# An antibody Fv against a Methylosinus DUF6980 protein

An aspartate on a target helix gave this site its character: an antibody loop wrapped around it, offering hydrogen bonds from both backbone and side chains. The target was a DUF6980 domain-containing protein from Methylosinus, possibly just one domain of it. All structures and outcomes here were computed, and none was measured.

Target: MQKRYLLRLKRDEFCCDHLYRVITDGSFLVYDDEKREFLVLRPYAESADQLDYCPWCASRMPASLNDAWYAAVEKSIPNFDEFSTPRAQIPLAFRSSAWWKKQKL

Starting Fv: VH: QVQLVESGGGVVQPGRSLRLSCAASGFTDDGYNDHWVRQAPGKGLEWVALISRRGGFKYYADSVKGRFTISRDNSKNTVYLQVNTLRAEDTALYYCARIVLYEDDGVPTYSIYWGQGTLVTVSS VL: QSVLTQPPSVSAAPGQMVTISCSGSSSNFRRRYVSWYQHLPGTAPKLLIYDATERPSGIPDRFSGSKSGTSVTLGITGLQTGDEADYYCGTSFYPVLPIVFGGGTKLTVL

Structure prediction before any mutation:
Amino acid sequence: MQKRYLLRLKRDEFCCDHLYRVITDGSFLVYDDEKREFLVLRPYAESADQLDYCPWCASRMPASLNDAWYAAVEKSIPNFDEFSTPRAQIPLAFRSSAWWKKQKL
Amino acid sequence: QVQLVESGGGVVQPGRSLRLSCAASGFTDDGYNDHWVRQAPGKGLEWVALISRRGGFKYYADSVKGRFTISRDNSKNTVYLQVNTLRAEDTALYYCARIVLYEDDGVPTYSIYWGQGTLVTVSS
Amino acid sequence: QSVLTQPPSVSAAPGQMVTISCSGSSSNFRRRYVSWYQHLPGTAPKLLIYDATERPSGIPDRFSGSKSGTSVTLGITGLQTGDEADYYCGTSFYPVLPIVFGGGTKLTVL
């Protein structure tokens, strides 16, 4: 049975209805729950900017866990290399929000 | 069980318009982004346009920007591509494709589903 | 605009092995989903490999994918005449964004 990635995103994890609806539309504004990052994608530059405040309700976004994620994964996988290590080798908890929710970060 | 069926292709003169349709069935919801991808005779695959799940975002290849419009009617499970001001270089087999985001045992991944294509021939 | 480079053609005998490369800049592969498609003329393209290394259900294990730095590789072992097709790599910056296709590789099984 296929599980839908966007369905696991719950409204109460977002500061307002507008942000939730834009994120779950599958737009250029995305949420990476594994690293807890809100990103504005730049498809032409193939890059992304972090969103610091919600453009609709002005709430400050939670801090990115990017650095913490890499530190924890590198501790778990000796010689981890983002470009060559197959994603299936990453422990399951780090492939979702589970690792940081369990730690109450 | 999932299916995408394109329609609306045909032979038209340059400068004319067509509306292509992509009817979706069998999908169980959510995480859909829909694309049009074309292949001109003797050429490779070229991405044309996308529309987000609820239609909030639309994006076009430079080669069609200003001439093509993507839209959707979710009550009919259908995506459209309005192709205006057609040129000879728009002659191609037009596929729709649907990206579905899902998780398998908690691992986020995606799949892509394709239709069989509808042929557009622009000929004087 | 990003360019993904594939060899225009490869060939090998039945039962042999072939690899097809797809190269781009590191920005083409960072936070990107890389896929391989088989396209037999007259049919819909078929997903062979997603996320650079993963096989969908129903794809034989003689198809494999690997990645290193700025390049990905499709490997096909035990070649069959039915494997003659065009093969495309495709990448998207995030799964919800435009697909950038390589130029395609024609595989001939001699």

H: and L: mark the binder's heavy and light chains, and unprefixed residues are the target's. Numbering is sequential along each chain, not by an antibody scheme.

That aspartate was D25, held by H:S52, H:R53, H:R54 and H:G56 of CDR-H2. CDR-H3 reached the N-terminus at K3, while CDR-L3 covered the strand residues V30 and L41. A script made each trial's swaps on the best design so far, which we call the template.

## CDR-H3 and the surrounding loops

Trial 1 combined H:D29S, H:Y59R and H:E103D, and ranked far worse than the start. The model could not place the binder reliably, leaving no new contacts to read. Only H:Y59 had been firmly engaged, against P43 and Y44. Losing its ring may have mattered, but the swaps were not separated.

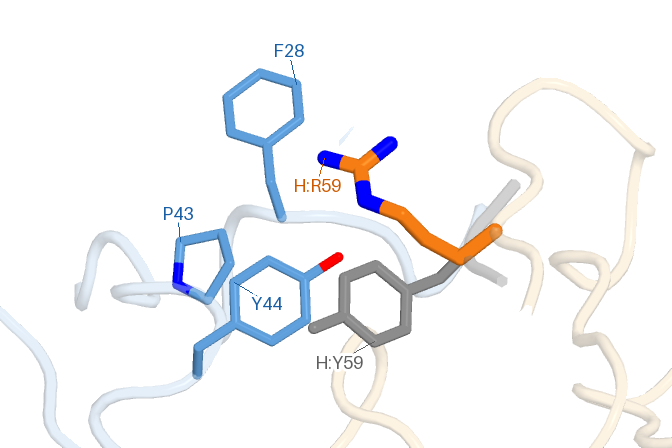
H:Y59R near F28, P43 and Y44, with the old side chain gray, the new one orange and target residues blue. Dashes in these pictures mark polar contacts in a single prediction; the discussion ignores those that don't recur across predictions.

Trial 2, H:E103V with H:S111L, scored above the start and became the template. The CDR-H3 glutamate had only grazed Q2, K3 and R4, whereas the valine made backbone-to-backbone hydrogen bonds with K3 and Y5. H:Y102 also gained packing on R4. Valine favors an extended backbone, which may have helped this pairing. Position H:111 made no lasting contact in either form, though an indirect contribution remained possible.

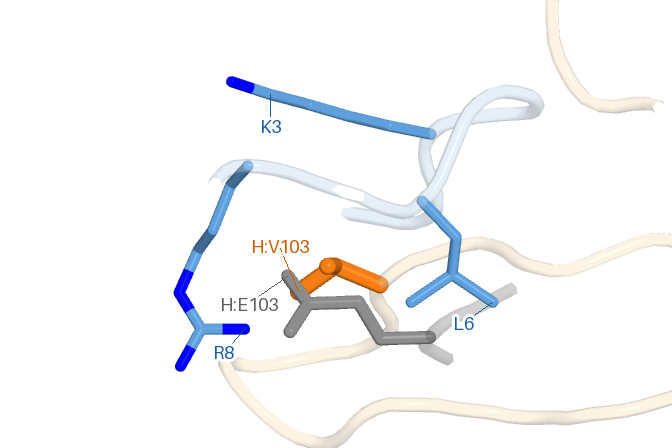
H:E103V with K3, L6 and R8.

With H:Y102F and H:P108Y, trial 3 was inferior to the template by the score. Without its hydroxyl, the ring at H:102 kept Q2, K3 and R4 but lost Y5. H:P108 had merely brushed R95, and its replacement packed on Y5 and hydrogen-bonded to D33. These gains left the decline poorly explained, although removing proline may have loosened the loop.

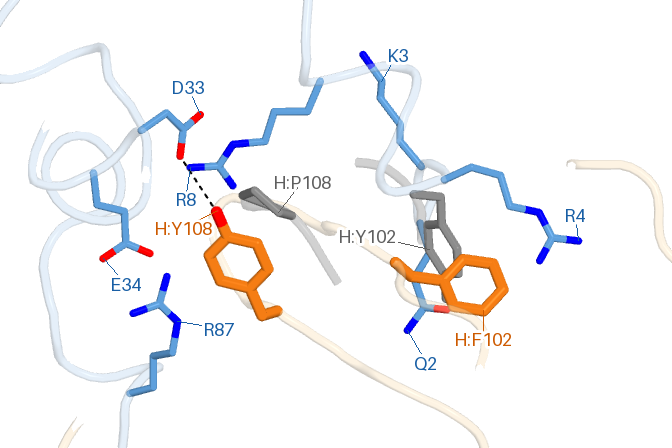
H:Y102F and H:P108Y amid Q2, K3, R4, D33 and R87.

Trial 4 brought H:D104Q, H:D105N and L:Y94I, and ranked far worse. No dependable complex emerged. H:D104 had rested on Q2, H:D105 had skimmed L92, and L:Y94 had covered V30, L39 and L41. Either removing negative charge near the basic N-terminus or taking a ring off that hydrophobic patch could have hurt.

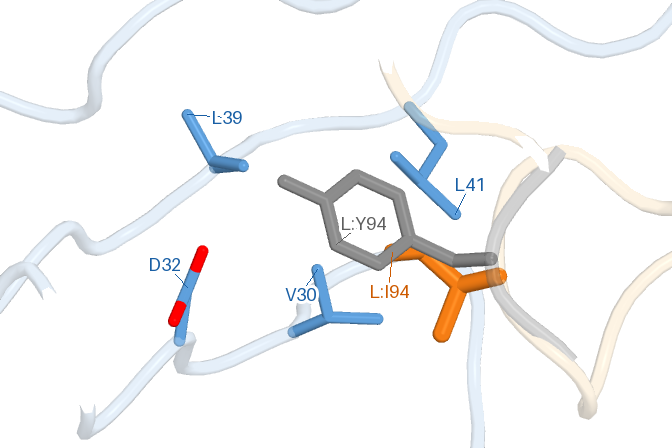
L:Y94I beside V30, D32, L39 and L41.

## Around D25 and the target's N-terminus

Trial 5, H:R54K plus H:L101F, was predicted to bind far more weakly. Lysine kept the charge and the hold on D25, but lost arginine's hydrogen bonds to T24 and the R21 backbone. The backbone bond from H:R53 to D25 went too. In CDR-H3, leucine had paired with the L6 backbone and packed on L6 and L7, which phenylalanine hardly reached. Both regions suffered, so either swap could have been responsible.

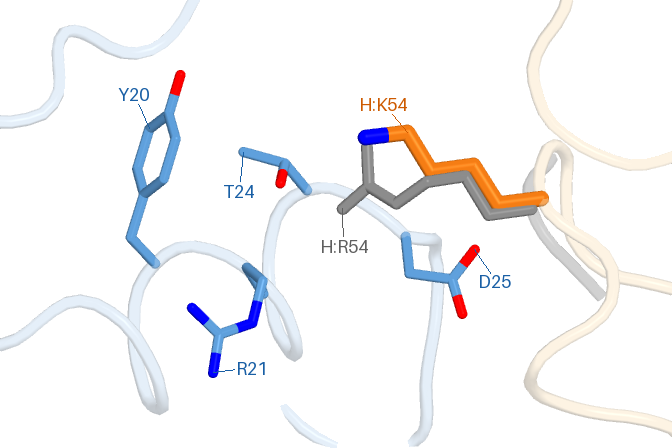
H:R54K with Y20, R21, T24 and D25.

H:R54Y and L:R31Q, in trial 6, scored below the template. Tyrosine likewise kept D25 while losing R21 and T24, suggesting that those bonds needed arginine's branched, donor-rich tip. In CDR-L1, neutral glutamine gave up the salt bridge to E37 and the packing on L39. The neighboring bridge from L:R30 to E82 also disappeared.

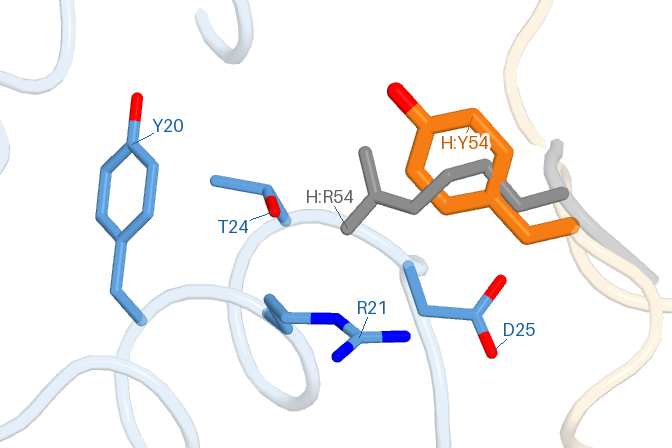
H:R54Y with Y20, R21, T24 and D25.

Trial 7 paired H:D30F with H:Y32Q in CDR-H1 and ranked far worse. The aspartate had lain lightly against R4, Y5 and L6, and phenylalanine found no steady partner. Glutamine packed on L6 where tyrosine had packed on G26. The bridge from L:R31 to E37 was lost as well, hinting at a disturbance beyond this loop.

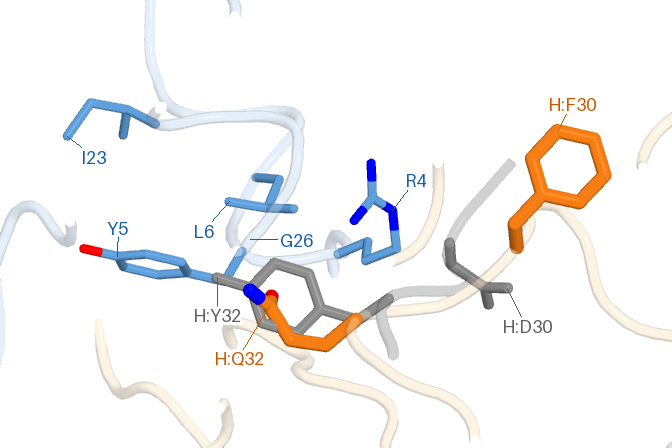
H:Y32Q and H:D30F near R4, Y5, L6 and G26.

Trial 8 made H:D30K, H:Y102W and L:Y94G, and was far inferior by the score. Lysine, a positive charge near R4, made no lasting contact. The bulkier tryptophan kept Q2 and R4 but missed K3 and Y5. Glycine, having no side chain, left V30, L39 and L41 behind. Any of these losses could have contributed.

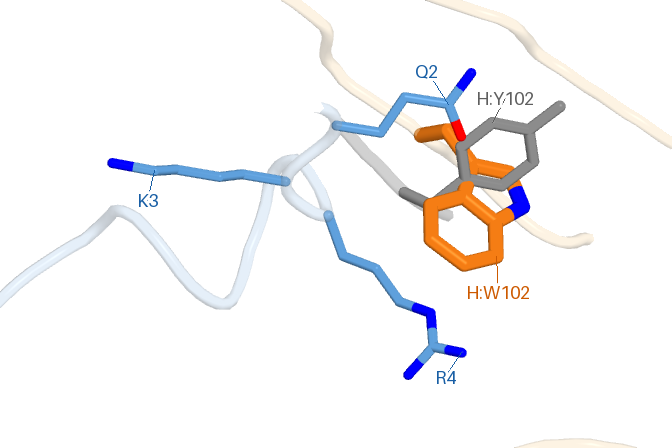
H:Y102W with Q2, K3 and R4, the old binder laid onto the new pose.

In trial 9, H:R54G and H:Y59W ranked worse. Glycine retained only the backbone bond to D25, and H:R53 lost its own. Tryptophan reproduced tyrosine's packing on P43 and Y44 and its hydrogen bond to Y44. The missing arginine therefore looked the likelier cost, one that a new bond from H:G106 to R8 did not offset.

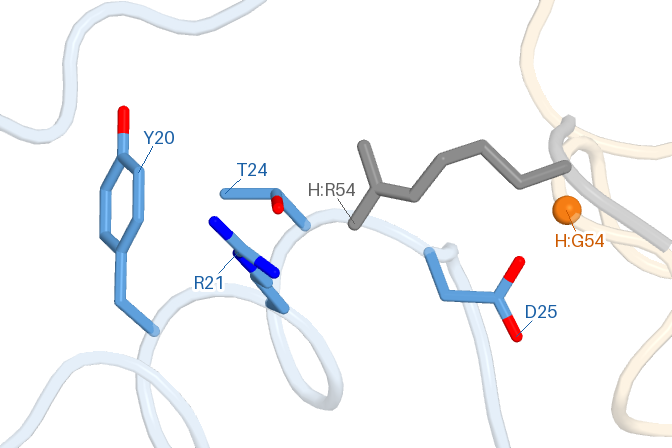
H:R54G with Y20, R21, T24 and D25.

Trial 10 introduced H:G106S and L:T53E and was predicted to bind more weakly. Glycine had only skirted R8, R95 and S96, while serine made a backbone hydrogen bond to R95. In CDR-L2, however, glutamate abandoned threonine's packing on P86, and the bridge from L:R30 to E82 vanished. With other contacts gained elsewhere, the changes gave no clear explanation.

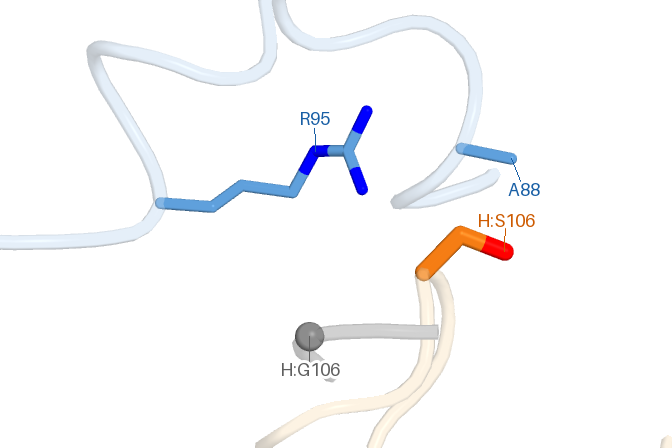
H:G106S near A88 and R95, the old binder laid onto the new pose.

H:L101Y with L:F93L, trial 11, scored below the template. Tyrosine packed on Y5 but, like phenylalanine earlier, lost the L6 backbone pairing, so a ring seemed to fit poorly here. In CDR-L3, phenylalanine had spanned L41, E46 and S47, whereas the smaller leucine just brushed L41. The CDR-L1 bridges to E82 and E37 also broke.

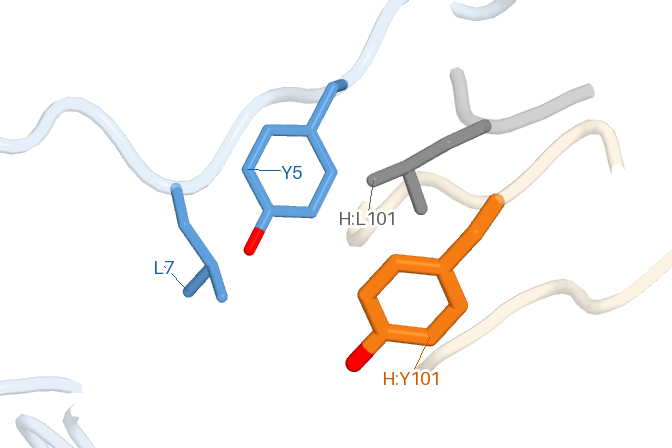
H:L101Y with Y5 and L7, the old binder laid onto the new pose.

Trial 12 joined H:D30N to H:F57V and ranked far worse, with no trustworthy placement. H:F57 had lain on S27 and F28, just beyond D25, and valine probably lacked the reach. Yet every replacement of H:D30 had accompanied a large drop, so that lightly engaged aspartate may also have mattered.

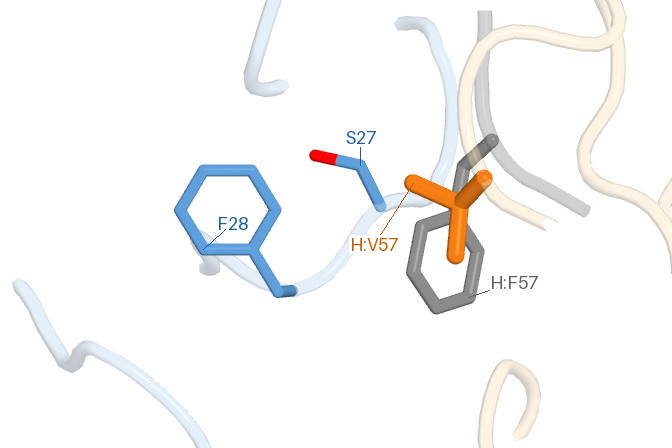
H:F57V beside S27 and F28.

## The light-chain loops and their heavy-chain neighbors

Trial 13 made L:R30Y, L:V96S and L:P98F. It was far superior by the score, and all three swaps entered the template. Tyrosine traded the E82 salt bridge for a hydrogen bond to N66 and packing on Y70 and E82. Serine settled on L41, which valine had only grazed. Where proline had made no steady contact, phenylalanine packed on S27, F28, L41 and A45.

L:L97 left L41 and P43, while L:R31 gained a bridge to D32, though near the like-charged K35. Burying more surface under the new rings plausibly drove the gain, but no swap was tested alone.

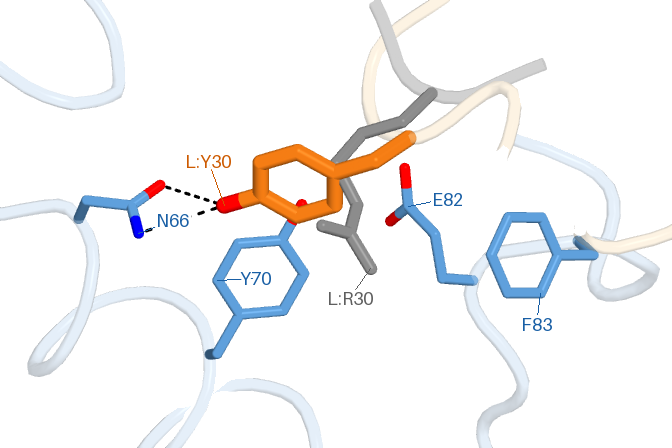
L:R30Y with N66, Y70, E82 and F83.

Trial 14, H:N33W and L:S26Q, scored far below this new template. Tryptophan kept asparagine's bond to the G26 backbone and added packing there, while glutamine lost serine's faint contact with E46. Elsewhere, H:V103 came off R8, L:Y30 off E82 and L:L97 off L6. The large ring may have nudged the interface out of alignment.

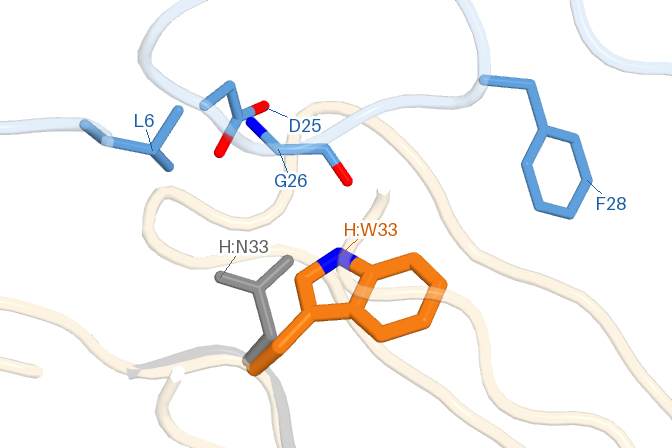
H:N33W with L6, D25, G26 and F28.

With H:R53I and L:P95G, trial 15 ranked worse. Isoleucine preserved the hold on D25 and removed a positive charge near R4, but lost the bond to the T24 backbone. Glycine only skimmed the surface where proline had packed on Y5, Y31 and D32. L:S96 also left L41, perhaps because CDR-L3 had become more flexible.

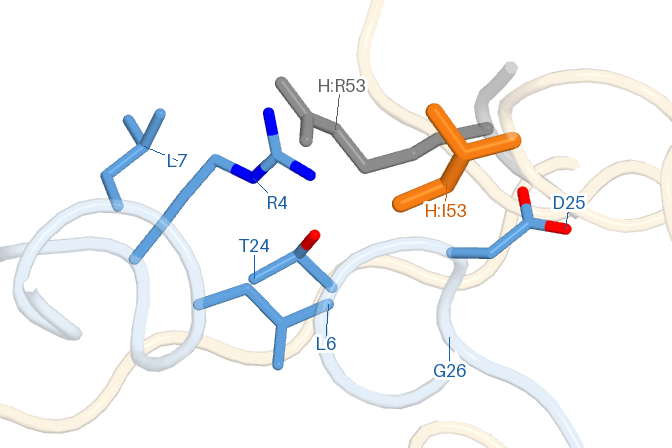
H:R53I with R4, T24, D25 and G26.

Trial 16 combined L:R31Y and L:L97G and was predicted to bind far more weakly. Tyrosine hydrogen-bonded to D32 and packed on L39 and L41, but could not replace the salt bridges to D32 and E37. Glycine surrendered leucine's packing on L6. The binder shifted, and L:Y30 left Y70. Lost charge pairing and lost packing were both plausible causes.

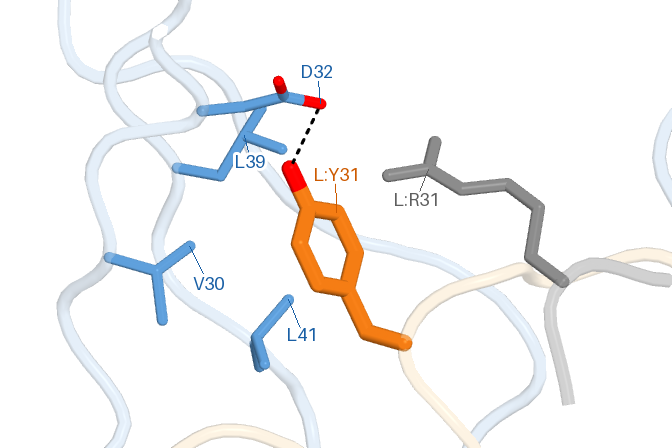
L:R31Y with V30, D32, L39 and L41, the old binder laid onto the new pose.

## What this target wants

The best design came from trial 13 and carried H:E103V, H:S111L, L:R30Y, L:V96S and L:P98F. It ranked far better than the start, with a confidently predicted interface.

Final Fv: VH: QVQLVESGGGVVQPGRSLRLSCAASGFTDDGYNDHWVRQAPGKGLEWVALISRRGGFKYYADSVKGRFTISRDNSKNTVYLQVNTLRAEDTALYYCARIVLYVDDGVPTYLIYWGQGTLVTVSS VL: QSVLTQPPSVSAAPGQMVTISCSGSSSNFYRRYVSWYQHLPGTAPKLLIYDATERPSGIPDRFSGSKSGTSVTLGITGLQTGDEADYYCGTSFYPSLFIVFGGGTKLTVL

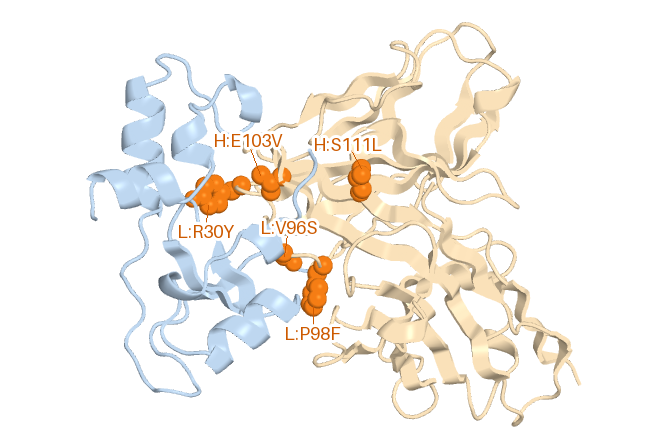
The whole final complex, with the target pale blue, the binder pale orange and side chains that differ from the start as orange spheres.

Because swaps always came in groups, each preference remains an inference. The predictions favored hydrogen-bond donors around D25, with H:S52 and H:G56 in place and arginines at H:53 and H:54 reaching T24 and R21. Along the N-terminus, they favored aliphatic H:L101 and H:V103 pairing with the Y5 and K3 backbone, and tyrosine between them.

They also favored aromatic rings at H:57 and L:98 over S27 and F28, at L:93 on L41, and at L:30 against Y70. The acidic D32 and E37 suited arginine at L:31, while L:P95 and L:L97 supplied packing on Y5 and L6.

The predictions argued against rings at H:101, tryptophan at H:33, glycines in CDR-L3, and replacing H:D30, H:R54 or L:R31. Added contacts generally did not pay when they came with a weaker hold on D25, the N-terminus or the acidic patch.